Mutating a minibinder against a Bacillaceae group-specific protein

The target was a group-specific protein from Bacillaceae, or possibly one domain of it. Its binding site combined helical surfaces with a loop and a short stretch of strand.

Target sequence: MRFDEQPVTVDENVNVFAAIPEDGTVIGTATQEELQMAQELECRHLAHMRLMDSNIQIQGASYKELLQEYLEFETKSAEFWKAIYKRLDVPWEWILRIDLAHGYIYVINPFDDEVID

The starting binder had 68 residues and three helices: HPRYKQLTRRETEDLIRNLKLIMFMTGDPEKAREWIDEVARRLGLSDEMAEWLFMTALTVYELVMAAQ

Here is the predicted structure of the unmutated complex.
């Protein structure tokens, strides 16, 4: 593809992300259990990221345990978010986040900065 | 002559997370491919960046599925 990426052939291009709210729009509130789980998942995520960013040598058996914990984290995170999307009845195309201080569930719209006035 | 958008670490993590989520929710990595291709087109990401984001998420997805 050589000219403007996906050129004007988008004449009938439906915005596959149609109706994505303005960036930061709150669309729901986490329950207390959801907020606690989100906080726990964030802590685990940060711990894994810090270990991966560090230059720490890990012994073989500890590598397996670390990998297993990471894959468990990914599984639980996916299950958690699936339940959120289902409960709120939102399209999987939307990026959601939770404000860990207050429990607001809001949308990230990466295209807002590109919306033309 | 376009200039490609450079992603912050936060933006990169958001996109990878959503790619993984689409794969887990649909069971179909091609749905995630379609999603990132459209995102990349709209944001002005290079094809190389879009591919890297997709493959990063796919690697995690496949490892999780293999462990089950």
């Amino acid at each position: 593809m050589r000219f403007d990426e996906q050129p004007v052939t988008v004449d009938e291009n439906v915005n596959v992300f149609a109706a994505i709210p303005e960036d930061g729009t709150v669309i729901g509130t986490a329950t207390q259990e959801e907020l606690q789980m989100a906080q726990e998942l964030e802590c685990r995520h940060l711990a894994h990221m810090r270990l991966m960013d560090s230059n720490i040598q890990i012994q073989g058996a500890s590598y397996k345990e670390l990998l297993q914990e990471y894959l468990e984290f990914e599984t639980k995170s996916a299950e958690f978010w699936k339940a959120i999307y289902k409960r709120l009845d939102v399209p999987w195309e939307w990026i959601l986040r939770i404000d860990l201080a207050h429990g607001y569930i809001y949308v990230i719209n990466p295209f807002d900065d590109e919306v033309i006035d | 002559h376009p200039r490609y958008k450079q992603l912050t670490r936060r933006e990169t993590e958001d996109l990878i997370r959503n790619l993984k989520l689409i794969m887990f929710m649909t069971g179909d990595p091609e749905k995630a491919r379609e999603w990132i291709d459209e995102v990349a087109r709209r944001l002005g990401l290079s094809d190389e960046m879009a591919e890297w984001l997709f493959m990063t998420a796919l690697t995690v997805y496949e490892l999780v599925m293999a462990a089950q």

Every structure and binding effect here is a computed estimate, and none was measured. Each variant was built on the best design so far, the working design. Mutated residues always belong to the binder, and the partners they touch belong to the target.

We began on helix 1 with R10→E and D14→F. R10 had rested against the target's R97 despite their like charges, while D14 formed a salt bridge with it. The pair was classed as affinity-reducing in the prediction. E10 found no steady partner, and F14 lay against I95, R97 and I108. That packing apparently did not offset the loss of the bridge and of backbone hydrogen bonds from the binder's F24 and W35.

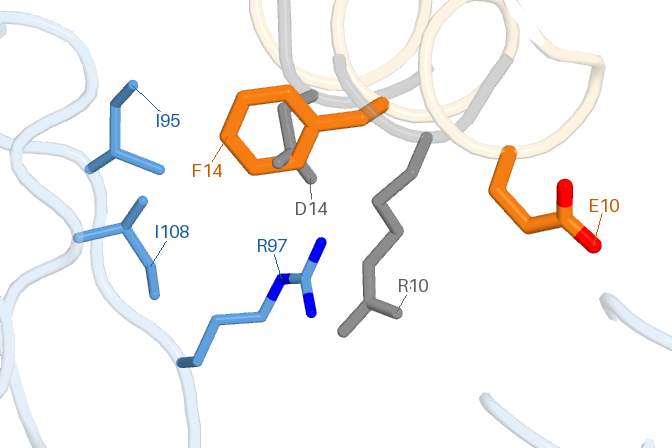
D14→F and R10→E near the target's I95, R97 and I108, with old side chains gray, new ones orange and target residues blue. Dashes in these pictures mark polar contacts in a single prediction; some don't hold up in repeat predictions, and the text doesn't count them.

Next came F24→Y and M25→Y. F24 had touched A78 and made a backbone hydrogen bond to K82, and M25 lay across K82, Y85 and W92. Predicted binding stayed level with the working design. Y24 kept A78 and hydrogen-bonded to E74, while Y25 retained only W92, so gains and losses may have cancelled.

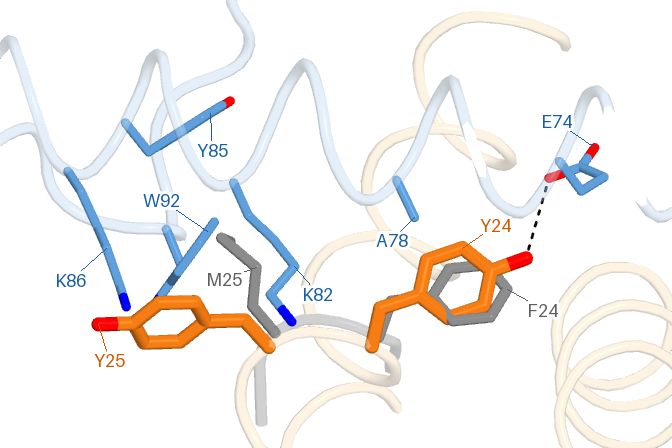
M25→Y and F24→Y beside the target's E74, A78, K82, Y85 and W92.

On helix 2, R41→N and R42→T replaced one arginine with no steady partner and another that rested on F17 and F111. With these introduced, we saw looser modelled binding. N41 remained free, and T42 reached only F111. Threonine was probably too short to cover both rings.

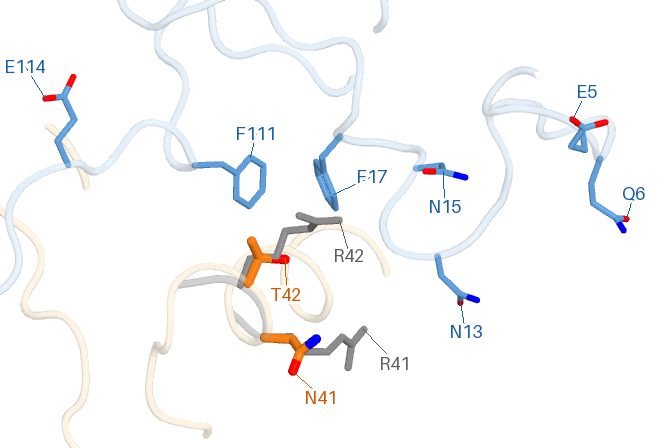
R42→T and R41→N with the target's F17 and F111.

R9→K and R41→E altered a salt bridge to D53 and, again, the unengaged position 41. The variant showed unchanged predicted binding. K9 only grazed M49 and D53, and E41 had no steady partner, suggesting that the bridge mattered little.

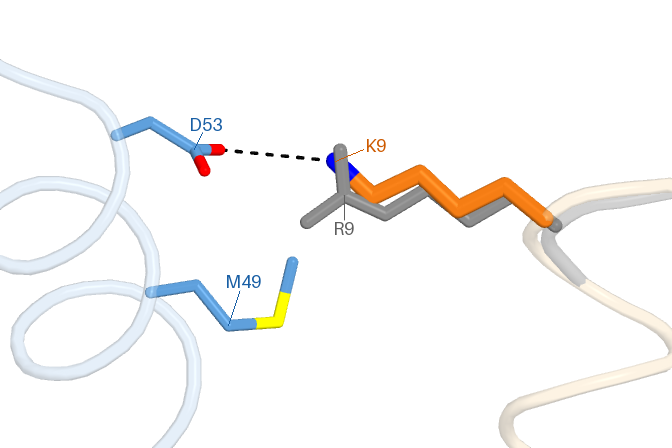
R9→K near the target's M49 and D53.

D14→E and N18→Q each lengthened a side chain by one carbon. D14 had paired with R97, and N18 had hydrogen-bonded to Y85 and touched I95. In the model, this variant seemed to bind more strongly, and it became the working design. E14 kept the bridge, while Q18 kept its predecessor's contacts and added hydrogen bonds to the backbone of W92 and W94. Glutamine's reach into that loop is the likely explanation, although neither mutation was tried alone.

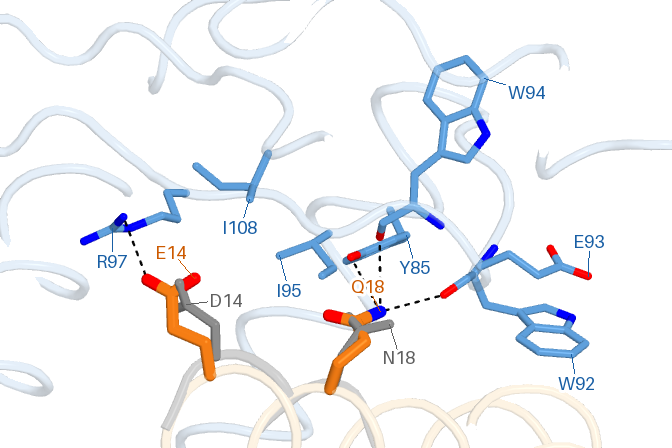
N18→Q and D14→E among the target's Y85, W92, W94, I95 and R97.

R10→I and M25→E then removed a positive charge near R97 and the methionine spanning K82, Y85 and W92. In the modelled complex, the variant bound less favorably than the working design. I10 made no lasting contact, and E25 kept K82 and W92 but lost Y85. A carboxylate may have been poorly suited to this largely aromatic patch.

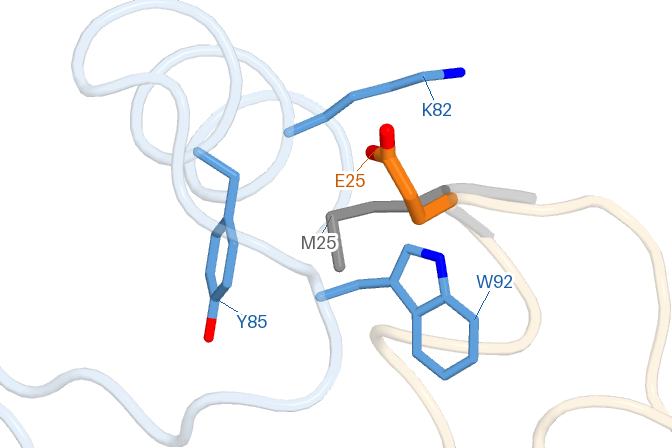
M25→E beside the target's K82, Y85 and W92.

M25→L revisited that methionine, together with V60→N on helix 3, where valine had leaned on E74. The predicted effect was lower affinity. L25 kept the same partners, N60 hydrogen-bonded to Y70, and the binder's K20 stopped packing against E74. The contacts did not clearly explain the decline.

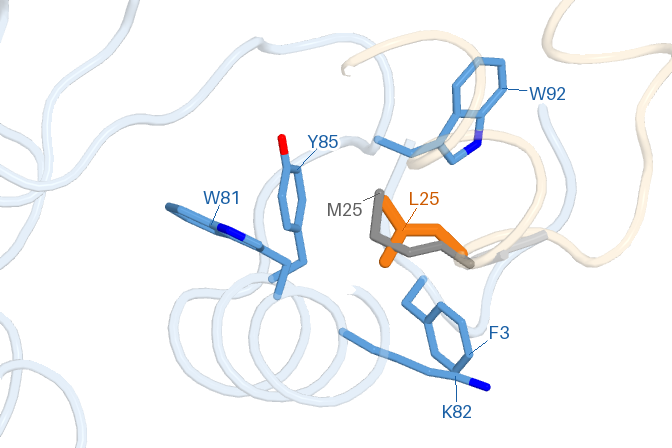
M25→L with the target's W81, K82, Y85 and W92.

Q6→V changed a loop residue with no steady partner, and R10→Q neutralized the charge near R97. Computed binding was flat against the working design. Neither new residue engaged the target. Arginine at position 10 therefore looked dispensable, which suggests that the earlier declines involving it owed more to the accompanying mutations.

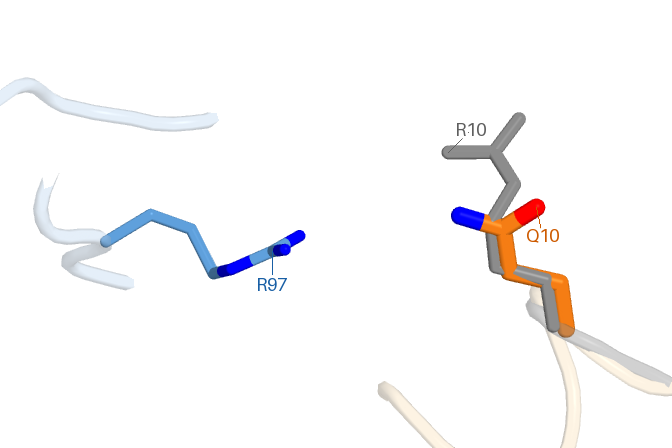
R10→Q near the target's R97.

R9→K returned alongside E14→R, changing the residues that formed salt bridges with D53 and R97, respectively. With this pair, the model gave tighter binding, and the variant became the working design, with Q18 retained. K9 had no steady partner, while R14 lay against I95 and I108 despite the like charge of nearby R97. Since R9→K had appeared in a neutral variant, R14 was the likelier contributor, perhaps because its long stem covered the isoleucines while its charged tip stayed in water. Phenylalanine had reached them too, so contact alone was probably not enough.

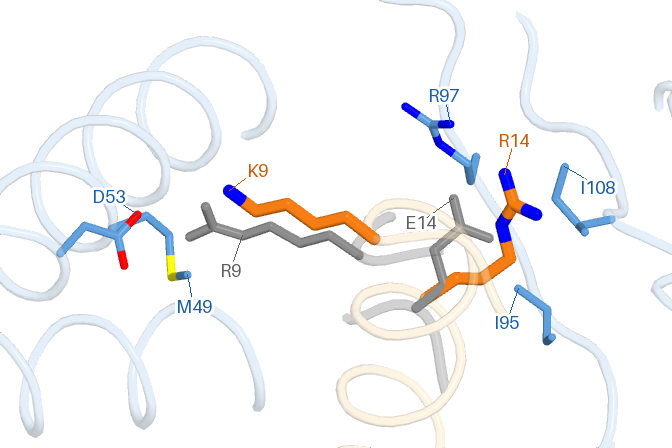
E14→R and R9→K with the target's M49, D53, I95, R97 and I108.

Q18→I and V39→G replaced the glutamine bonded to Y85 and the loop backbone, and a helix 2 valine resting on F17 and F111. The variant showed much poorer predicted binding. I18 kept only I95, G39 scarcely reached the rings, and the binder shifted, taking its R14 off both isoleucines. Isoleucine's side chain cannot hydrogen-bond and glycine offers none to pack, so both changes plausibly hurt.

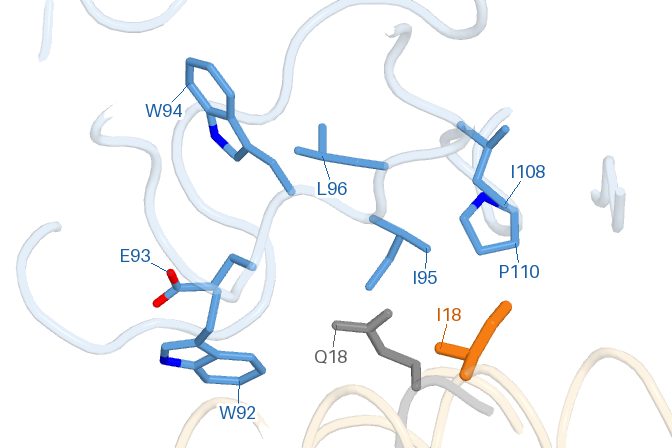
Q18→I beside the target's W92, E93, W94 and I95.

K31→V and L43→V shortened helix 2 residues that had touched, respectively, W92 and the P110 and F111 pair. This variant seemed to bind less strongly in the model. Both valines kept those partners, though the binder's R14 lost I95. The contacts said little more, but valine's poor fit to helices may have contributed.

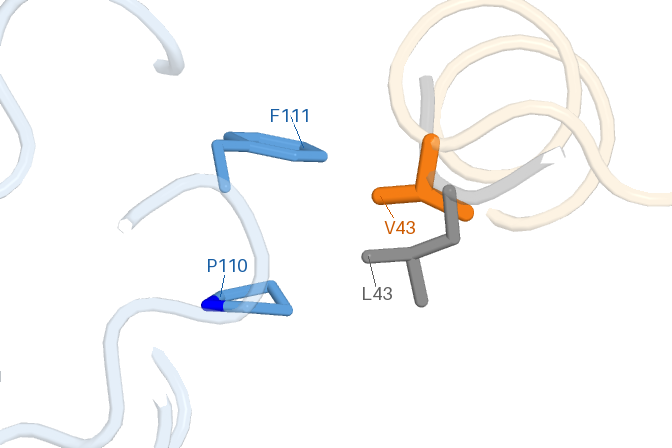
L43→V against the target's P110 and F111.

Then came L15→F and W35→E. L15 had only brushed I95, whereas W35 lay among F17, W92, E93 and I95 and hydrogen-bonded to the E93 backbone. The modelled complex was less favorable than that of the working design. F15 gained packing against I95 and P110, but E35 lost W92, I95 and the hydrogen bond, and set its negative charge beside E93. Losing the broad indole ring probably outweighed the gain.

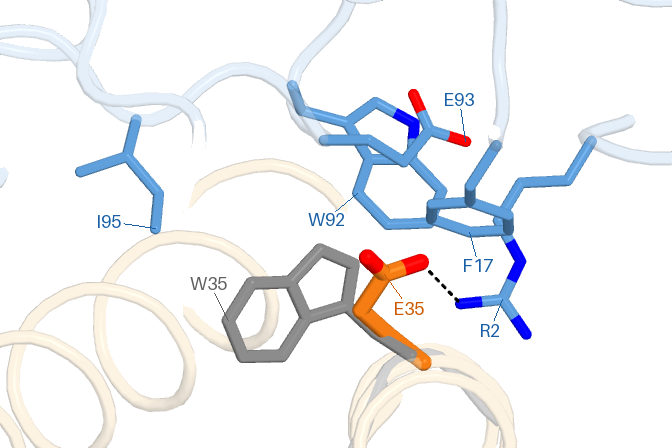
W35→E among the target's F17, W92, E93 and I95.

Q18→R and V39→T returned to the glutamine linking Y85 with the loop and the valine on F17 and F111. The prediction classed this pair as strongly affinity-reducing. R18 bonded to the backbone of W92, E93 and W94 and kept I95 but lost Y85, while T39 hardly met the rings. The binder's R14 also left its isoleucines. Backbone bonding alone seemed insufficient, and a hydroxyl at position 39 may have suited the aromatic surface poorly.

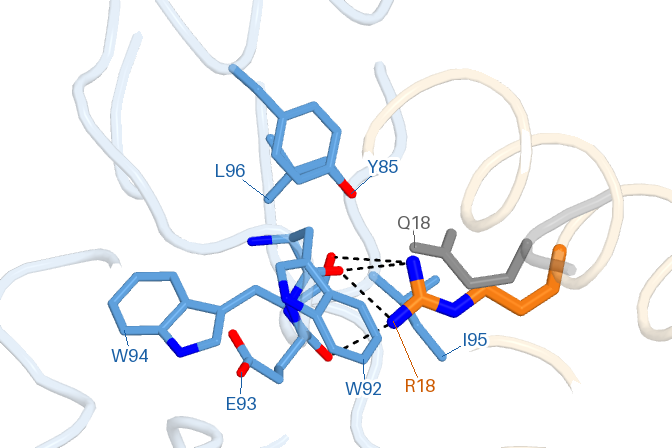
Q18→R with the target's Y85, W92, E93, W94 and I95.

R14→I and Q18→V changed the arginine lying on I95 and I108 and the glutamine bonded to Y85 and the loop. Predicted binding fell sharply against the working design. The binder moved, I14 met I116 instead, and V18 kept only I95. The lost hydrogen bonds may have been holding helix 1 in place.

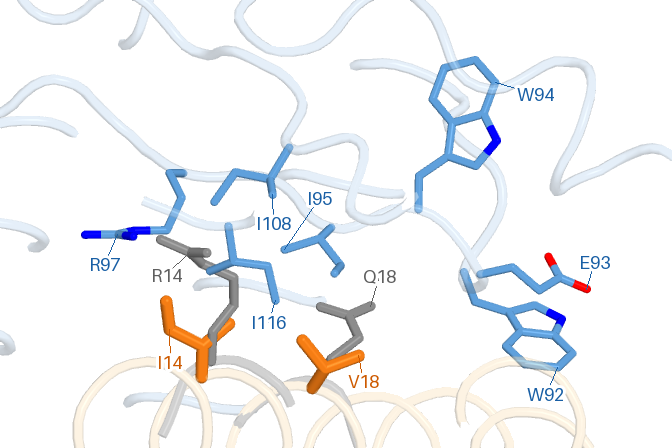
Q18→V and R14→I near the target's W92, W94, I95, I108 and I116.

L15→V and W35→H shrank the leucine brushing I95 and the tryptophan nestled between F17 and the loop. With both introduced, modelled binding became far looser. V15 had no steady partner, and H35 touched only E93. As with glutamate at position 35, the binder's V39 lost F17, suggesting that the tryptophan also supported its neighbor's packing.

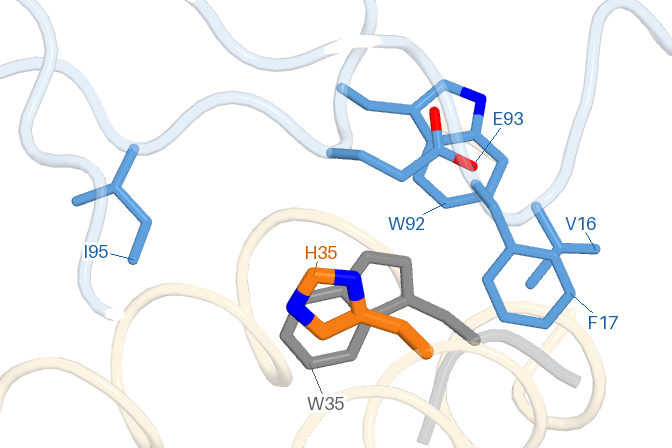
W35→H among the target's F17, W92, E93 and I95.

F24→N and V39→P replaced residues resting, respectively, on A78 and on F17 and F111. The variant showed much weaker computed binding. Both new residues kept those partners, so the contacts did not explain the drop. Proline lacks a backbone amide hydrogen and may have strained helix 2, while asparagine offered less nonpolar surface.

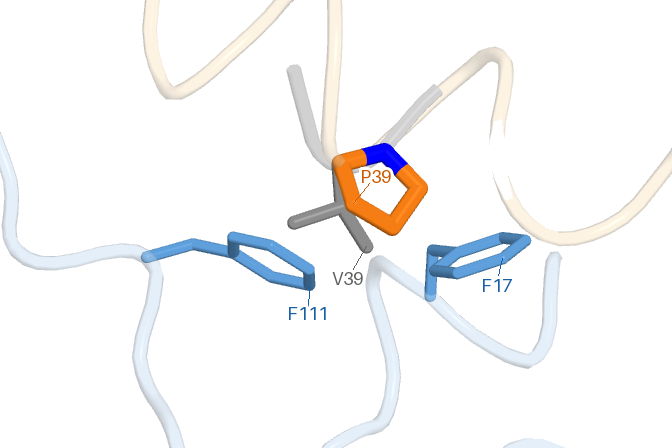
V39→P against the target's F17 and F111.

K20→P and L21→H changed a lysine that packed and formed a salt bridge with E74, and a leucine lying on W81 and Y85. The variant appeared to bind less strongly in the prediction. P20 lost E74, and H21 kept W81 and hydrogen-bonded to S77 but lost Y85. The new bond probably could not make up for these losses and a proline within helix 1.

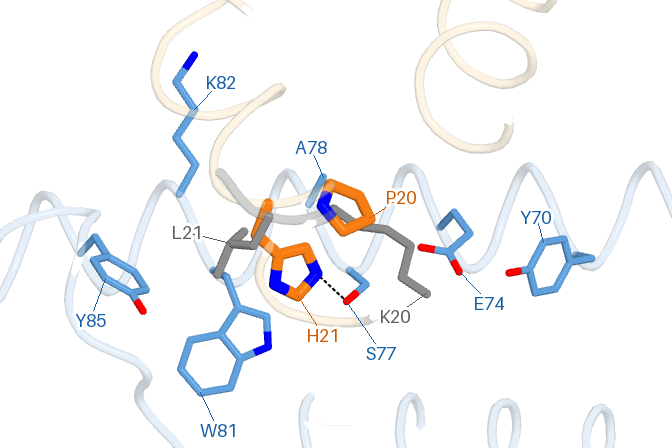
L21→H and K20→P with the target's E74, S77, W81 and Y85.

The best design overall thus carried R9→K, D14→R (by way of glutamate) and N18→Q. It was predicted to bind far better than the starting design, with a confidently modelled interface.

Final sequence: HPRYKQLTKRETERLIRQLKLIMFMTGDPEKAREWIDEVARRLGLSDEMAEWLFMTALTVYELVMAAQ

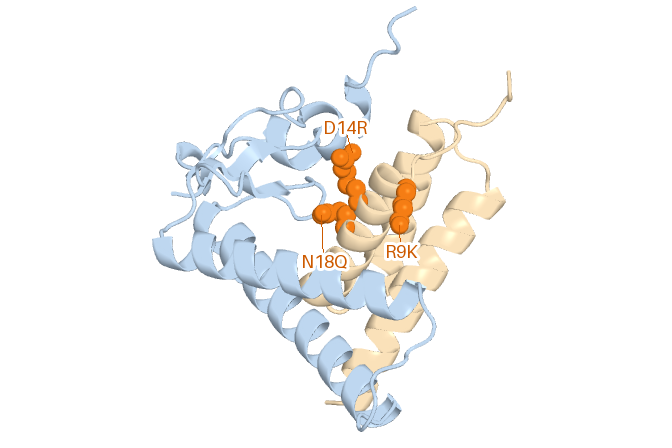
The final complex, with the target pale blue, the binder pale orange and side chains that differ from the start as orange spheres.

What, then, did this target want? Mutations came in pairs, so single-position lessons remain inferences. On binder helix 1, the predictions favored glutamine at 18, linking the target's Y85 to its W92 and W94 backbone, and arginine at 14, lying over I95 and I108. They also favored keeping lysine at 20 beside E74, leucine at 21 on W81 and Y85, and methionine at 25 and phenylalanine at 24, though tyrosines at those last two were tolerated together. On helix 2, they favored tryptophan at 35 between the target's F17 and loop, with valine at 39, arginine at 42 and leucine at 43 covering the F17, P110 and F111 patch. Binder positions 6, 9, 10 and 41 looked more permissive, and salt bridges to the target's D53 and R97 seemed optional. The predictions argued against giving up glutamine's hydrogen bonds, putting small or polar side chains in place of those packed on the aromatic rings, and placing proline or glycine within the binding helices.